# Nanobody design against an N-acetyltransferase domain-containing protein

Target sequence: MIYTTSIKNITKDQLNGFFVGWPNPPSSEVHLKLLEKSSHVVLAIAQESKQVIGFITANSDDVLSAYIPFLEVLPAYQGQGIGKQLVKEMFNVLSDIYMIDLMCDEDLMGYYEKLGMQQAHGMIRRNYSKQSGL

Starting nanobody, numbered sequentially like the target: EVQLVESGGGLVQPGGSLRLSCAASGSLDGINLKAWYRQAPGKGRELVAGIDSGGNTEYADSVKGRFTISRDNAKNTLYLQMNSLRPEDTAVYYCAFIRPGRSAAYTYAYWGQGTLVTVSS

Computed backbone of the complex, before any changes:
């Protein structure tokens, strides 16, 4: 398993199977664009297939604040600590940033608390007609 | 667990109308969007119309002014009134009830079986 902070040599053909369960998910082309437009990215890449098997993104002003909107590991690779390592690598990337915020489902709150995060309140809004990124 | 059953599809001539119904059963806790999607042969699935928990509606540009989404919360039923139907509206129409994950990477959707709408002379 290789972890990288660079998307320089990543092609859409390496981005398969993400956005699991989404009614109208982005294509691999749109997924690559999402990575390119993110302030920071960490990828987990399987050495044998060269497929991206997990990713995390952050958007940041690179002065005070960052938000982590995406963390996903492909179903076949879950339960192996890859998500935890992706978060750890991203926290290293954001080590100079004051605010590092995210939203998570209730079953992940304990996980993030062990990493030094504190529970807070938030609001979400989804513009469902734009789920595919087009 | 949410179970969805669509009805009301069929064959209709251009310019005609159909009304689709979606009956829901089970717990609807956390459902943020009740929506109709469609999938034409050889194409991806697209959002046709949605109504959120606050009652706000949204429509695909291709159906605005012709389709109307509505709901009956007492009967747990979602409707799609389709007027001025065109051949390009031909698709399998799916009812979906969506619970968003707190993380943007996760979306939990319940789907009906689909109902075929064919618009042809």
């Amino acid at each position: 398993m290789i972890y990288t902070t660079s998307i320089k040599n990543i092609t859409k053909d390496q981005l398969n199977g993400f956005f699991v369960g989404w009614p109208n998910p982005p294509s691999s082309e749109v997924h690559l664009k999402l990575l390119e437009k993110s302030s920071h990215v960490v990828l987990a890449i399987a050495q044998e297939s060269k497929q991206v098997i997990g990713f995390i993104t952050a958007n940041s002003d690179d002065v005070l604040s960052a938000y982590i909107p995406f963390l996903e590991v492909l179903p076949a690779y879950q339960g192996q600590g890859i998500g935890k390592q992706l978060v750890k690598e991203m926290f290293n990337v954001l080590s100079d940033i004051y605010m590092i915020d995210l939203m998570c489902d209730e079953d992940l709150m304990g996980y993030y608390e062990k990493l030094g995060m504190q529970q807070a309140h938030g609001m979400i809004r989804r513009n469902y007609s734009k789920q595919s990124g087009l | 667990e949410v179970q969805l059953v669509e009805s009301g599809g069929g064959l209709v001539q251009p310019g005609g109308s159909l009304r689709l119904s979606c009956a829901a059963s089970g717990s609807l806790d956390g459902i943020n969007l009740k929506a109709w999607y469609r999938q034409a042969p050889g194409k991806g699935r697209e959002l046709v119309a949605g109504i959120d928990s606050g009652g706000n509606t949204e429509y695909a540009d291709s159906v605005k002014g012709r389709f109307t989404i509505s709901r009956d919360n007492a009967k747990n039923t979602l409707y799609l009134q389709m007027n001025s139907l065109r051949p390009e509206d031909t698709a399998v129409y799916y009812c979906a009830f969506i619970r968003p994950g707190r993380s943007a990477a996760y979306t939990y959707a319940y789907w009906g079986q689909g109902t075929l709408v064919t618009v042809s002379s």

All structures and binding effects here come from computational prediction, not from measurement.

## Step 1

Q: What do A105V and Y106A do in the binder's CDR3?

A: The modelled interaction gets much weaker. Originally, the backbone of A105 hydrogen-bonds to target W22, while Y106 grazes target W22, L71, E72 and D105. The variant has no reliable placement, leaving the cause unclear. The starting design remains the template.

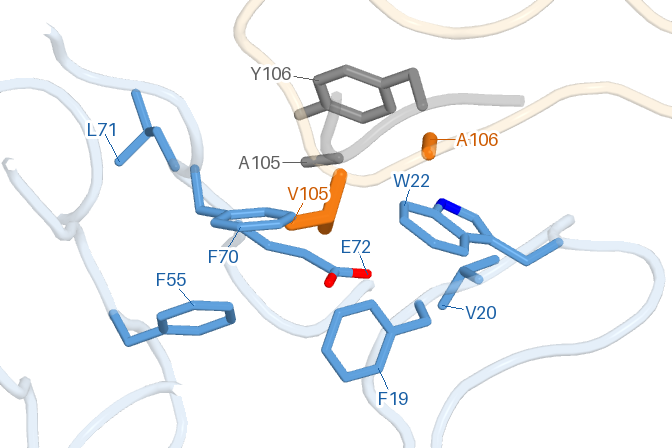
A105V and Y106A near target W22, L71 and E72, with old side chains gray, new ones orange and target residues blue. In every panel, a dashed line is a polar contact in that particular model; a bond that most other predictions lack is treated as absent in the text.

## Step 2

Q: How do S103T and A105S, both in CDR3, affect binding?

A: They are predicted to strengthen it. S103 made only glancing contacts, whereas T103 hydrogen-bonds to the backbone of target I68 and M103. S105 trades alanine's backbone bond to target W22 for a hydrogen bond to target D105. The pose shifts, and binder R102 forms a salt bridge with D105. These small hydroxyl side chains plausibly anchor the loop, and both enter the template.

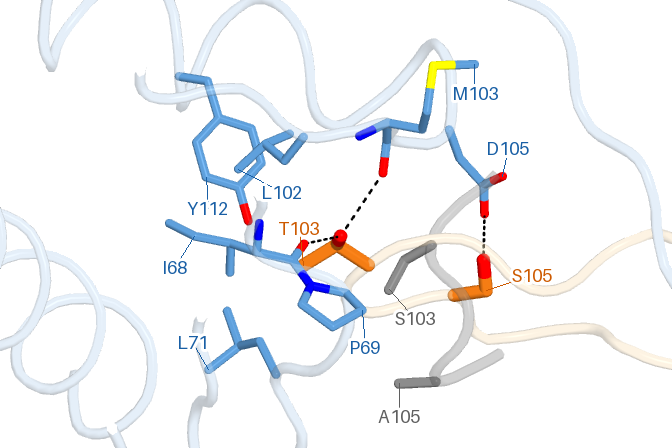
S103T and A105S with target I68, M103 and D105.

## Step 3

Q: What follows from P100K and Y106W in CDR3?

A: Predicted binding weakens sharply, so the template stands. P100 rested against target I124 and R126, and Y106 brushed target Q78 and D105. No dependable complex emerges. Lysine may loosen the loop and repel R126, or tryptophan may be too bulky.

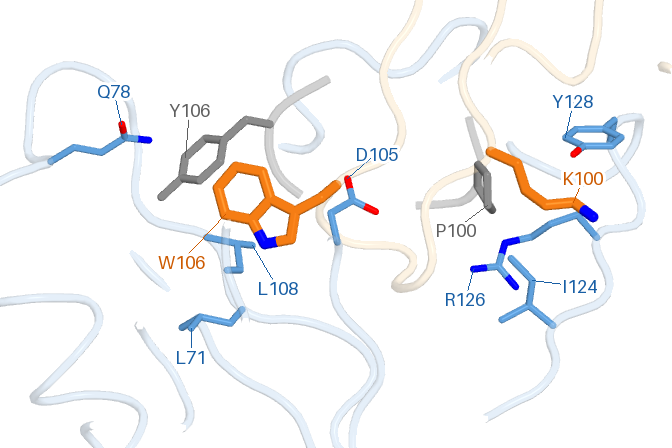
P100K and Y106W with target Q78, D105, I124 and R126.

## Step 4

Q: How does CDR3 take R99S, P100T and R102H?

A: The trio is expected to reduce affinity and is not kept. Binder R99 and R102 both formed salt bridges with target D105. S99 makes no consistent contact, and H102 still meets target M103, C104 and I124 but leaves D105. T100 only skims target I124 and R126. Lost charge pairing and looser packing could both contribute.

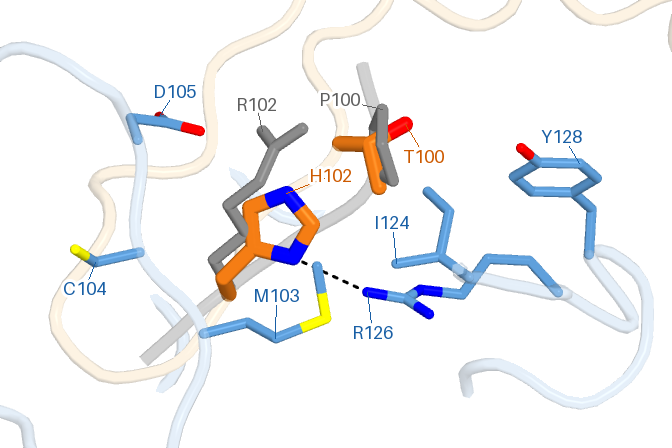
R102H and P100T with target M103, D105, I124 and R126.

## Step 5

Q: What about R102D with Y108F in CDR3?

A: The pair is predicted to be very harmful, yields no convincing pose and is dropped. Aspartate replaces the arginine that paired with target D105, so repulsion is a reasonable suspect. Phenylalanine also removes the hydroxyl from binder Y108, which lay against target G21 and W22.

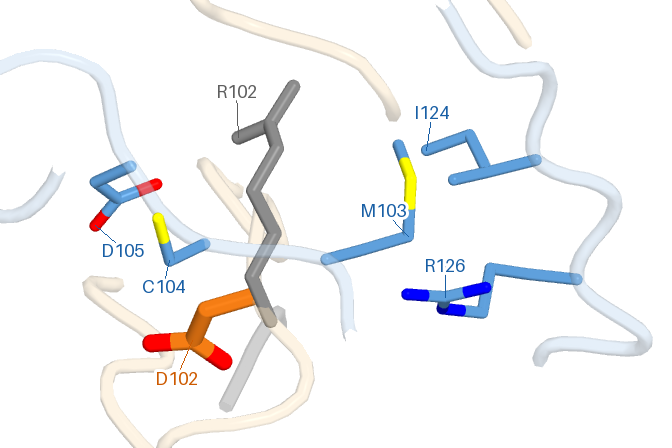
R102D with target M103, C104 and D105.

## Step 6

Q: Where do the CDR3 substitutions R102Y and A104E lead?

A: The modelled interaction gets stronger. Y102 gives up the salt bridge but still covers target M103, C104, D105 and I124. A104 contacted target L71, while the longer E104 reaches a helix, touching target L108 and hydrogen-bonding to target Y112. Binder T103 also gains contact with target F70 and L102. Together these apparently outweigh the losses, which include binder S105's bond to D105. This becomes the template.

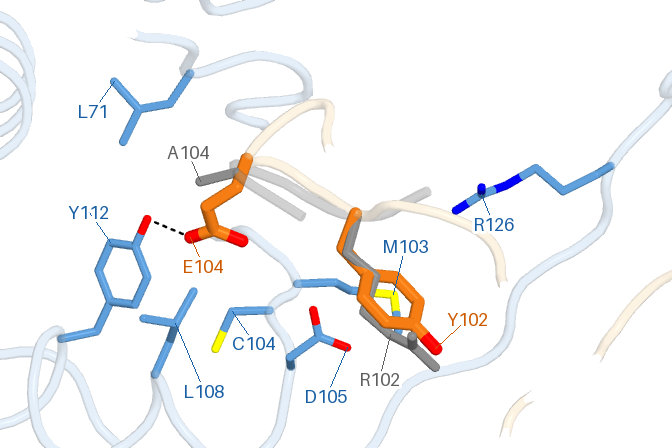
R102Y and A104E with target M103, D105, L108 and Y112.

## Step 7

Q: What happens with Y102F and T103D in CDR3?

A: Affinity is expected to fall steeply, and the template is unchanged. The variant cannot be placed with confidence. F102 lacks only the hydroxyl of the tyrosine that covered target M103 to D105. D103 puts a charge where threonine nestled against target I68, P69, F70 and L102, which seems the likelier problem, although neither is tested alone.

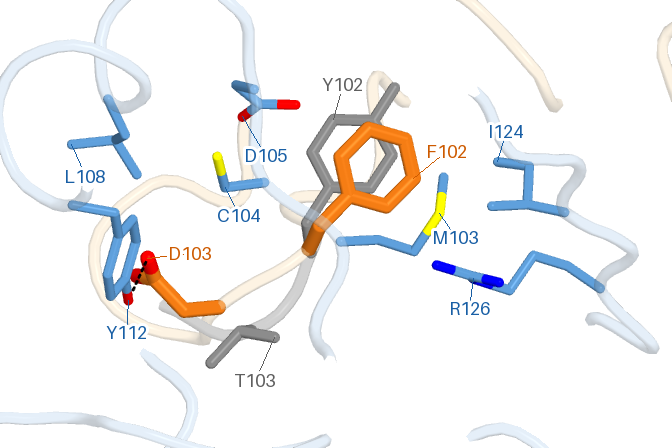
Y102F and T103D with target M103, C104 and Y112.

## Step 8

Q: How does L33R in CDR1 fare with P100G and A109H in CDR3?

A: The set is predicted to weaken binding greatly and is discarded. L33 lay against target Y128, P100 against target I124, and A109 just reached target G21 and P23. Added charge, flexibility or bulk might disturb these sites, but without a trustworthy pose the cause stays open.

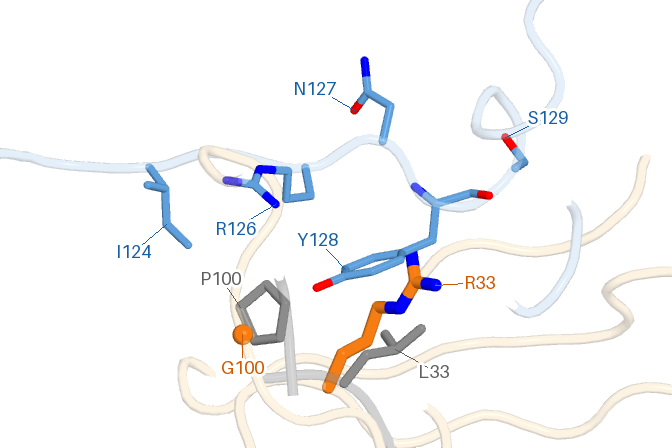
L33R and P100G, overlaid on the template's pose, with target I124, R126 and Y128.

## Step 9

Q: What is the effect of L33F in CDR1, D52N in CDR2 and Y102L in CDR3?

A: They are expected to enhance affinity, and all join the template. F33 keeps leucine's contact with target Y128, L102 keeps tyrosine's target partners, and position 52 has no stable contact either way. Elsewhere, binder I98 regains target Y128 and binder S105 regains its bond to target D105. A better nonpolar fit is possible, but the contacts do not single out a substitution.

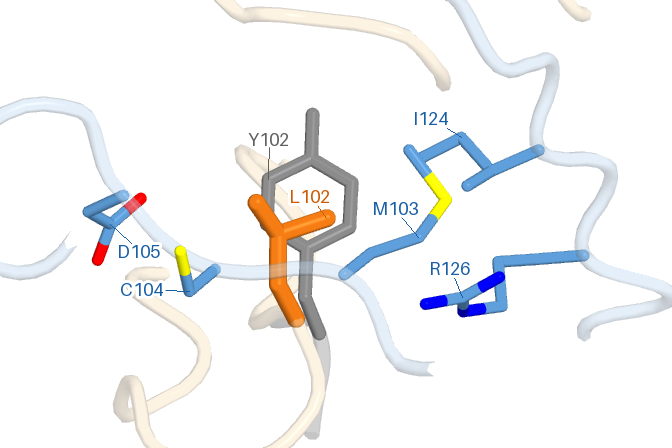
Y102L with target M103, C104, D105 and I124.

## Step 10

Q: What comes of F33P in CDR1 with L102Y in CDR3?

A: The modelled interaction becomes far weaker, with no credible pose, so the template holds. Tyrosine has already fitted at 102, against target M103 to D105. Suspicion therefore falls on proline, which removes the ring touching target Y128 and constrains the backbone.

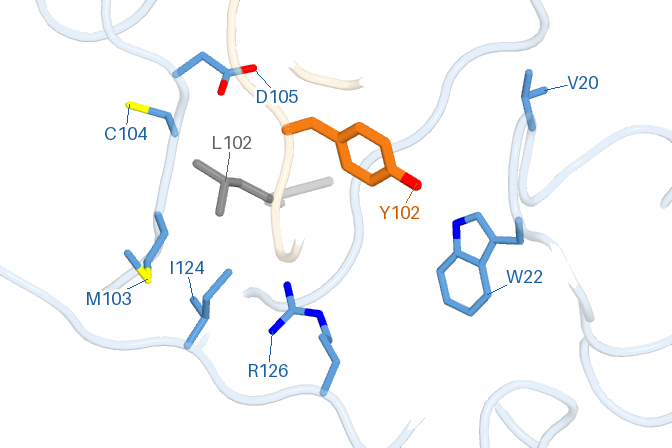
L102Y, overlaid on the template's pose, with target M103, D105 and I124.

## Step 11

Q: How does the design respond to T103Y and E104A in CDR3?

A: Predicted affinity drops a long way, and neither is retained. Y103 loses threonine's bonds to the backbone of target I68, L71 and M103. It takes over E104's contacts with target L108 and Y112, while A104 moves to target P69 and F70. Reaching the helix this way apparently cannot replace the original anchoring.

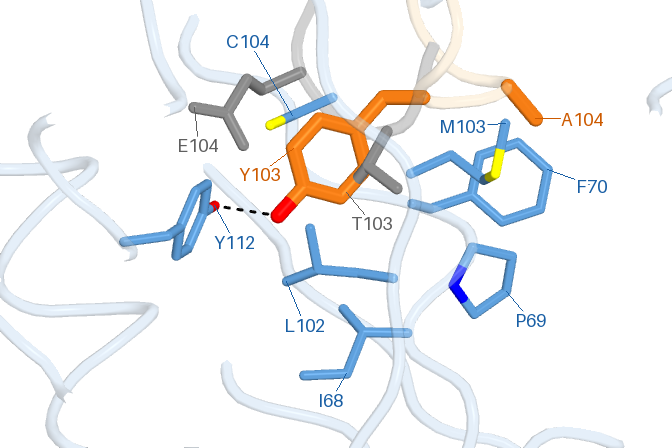
T103Y and E104A with target I68, P69, M103 and Y112.

## Step 12

Q: And if E104A comes with S105M in CDR3?

A: This is predicted to be harmful, so the template stays. A104 loses the hydrogen bond to target Y112 and hardly reaches target L71 and L108. M105 touches target D105 without serine's hydrogen bond. Either missing polar link could matter.

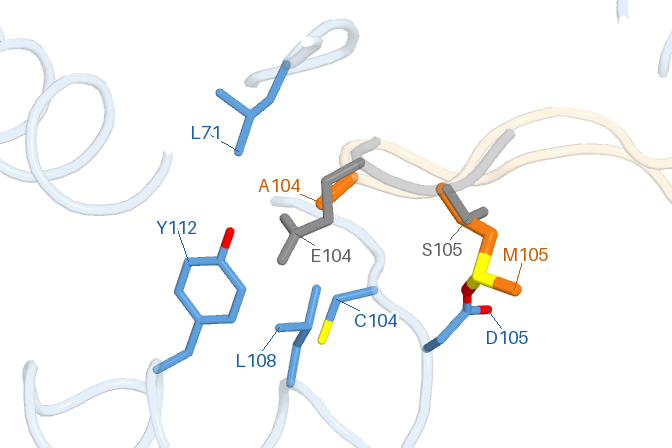
E104A and S105M with target D105, L108 and Y112.

## Step 13

Q: What does N32I in CDR1 do alongside L102Y in CDR3?

A: The pair is predicted to be harmless but no improvement, and is not adopted. I32 loses asparagine's hydrogen bond to target Y128, while Y102 keeps leucine's partners. Binder S105 swaps its bond to target D105 for backbone bonds to target W22 and L71, perhaps compensating. This tolerance of Y102 further implicates proline in step 10.

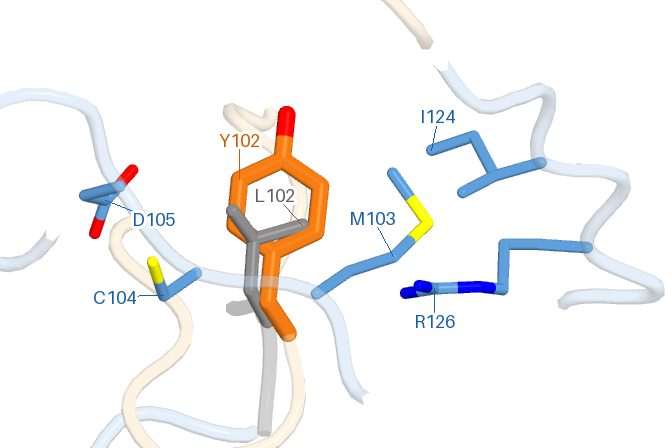
L102Y with target M103, C104, D105 and I124.

## Step 14

Q: How do F33W in CDR1 and S105E in CDR3 play out?

A: They are predicted to weaken binding, leaving the template as it is. W33 still meets target Y128, though binder L47 loses that contact. E105 replaces serine's hydrogen bond with a negative charge near target D105 and D107, where repulsion is likely.

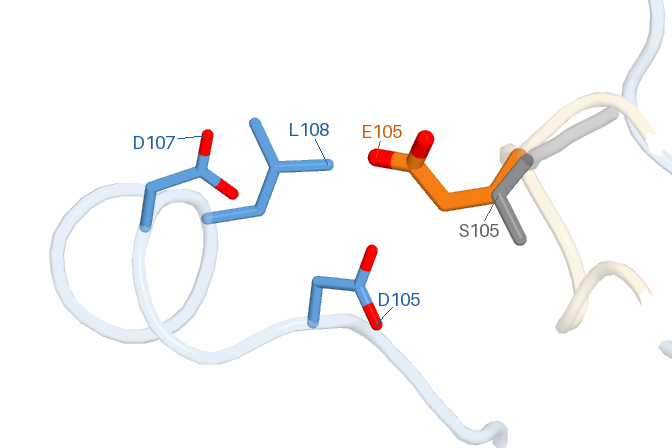
S105E with target D105, D107 and L108.

## Step 15

Q: What results from N56A in CDR2 with L102T and T107A in CDR3?

A: A large loss of affinity is expected, and they are set aside. A56 gives up a faint contact with target R125. T102 retains target M103 and C104 but loses D105 and I124. A107 still touches target W22 but loses the hydrogen bond to it and the contact with target G21. The smaller side chains probably leave the interface underfilled.

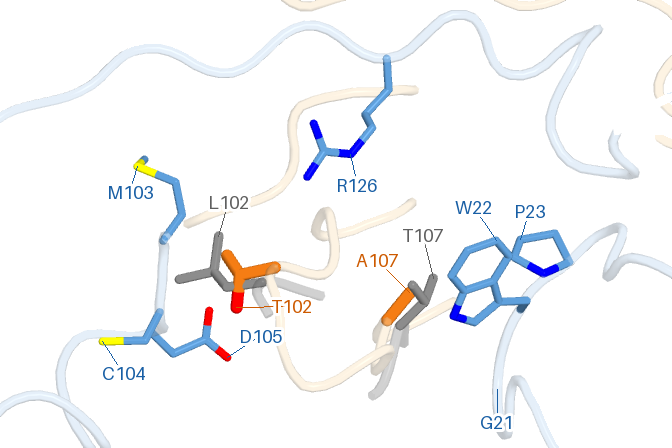
L102T and T107A with target G21, W22, M103 and D105.

## What this target wants

The best design comes from step 9 and carries L33F, D52N, R102L, S103T, A104E and A105S. Its interface is confidently modelled, and it is predicted to bind far more strongly than the start.

Final sequence: EVQLVESGGGLVQPGGSLRLSCAASGSLDGINFKAWYRQAPGKGRELVAGINSGGNTEYADSVKGRFTISRDNAKNTLYLQMNSLRPEDTAVYYCAFIRPGLTESYTYAYWGQGTLVTVSS

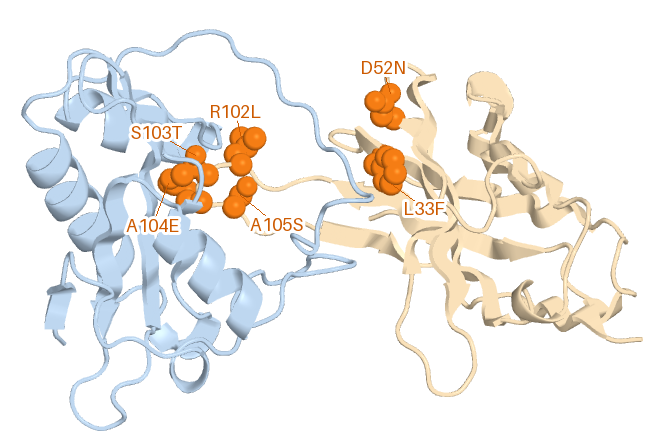
The final complex, with the target pale blue, the binder pale orange and side chains that differ from the start as orange spheres.

The predictions favor an interface led by the binder's CDR3. Position 102 suits leucine or tyrosine, large enough to span target M103 to D105 and I124, and needs no salt bridge. Compact T103 bonds to the target backbone, E104 reaches target Y112, and small, neutral S105 bonds to target D105. Alongside them, binder P100 rests on target I124, Y106 bonds to target V73 and Q78, and T107 bonds to target W22.

Outside that loop, the models favor a hydrophobic residue such as phenylalanine at binder position 33, joining binder L47 and I98 around target Y128. Binder E58 bonds to target Y128 and S129, while framework Y37, R45 and W111 meet target P23.

The predictions disfavor acidic residues at binder 102 or 105 near target D105, charge or bulk at 103, proline or arginine at 33, replacing P100 or Y106, and shrinking 102, 104 or 107 to the small residues tried. Because every substitution came with others, these preferences remain inferences.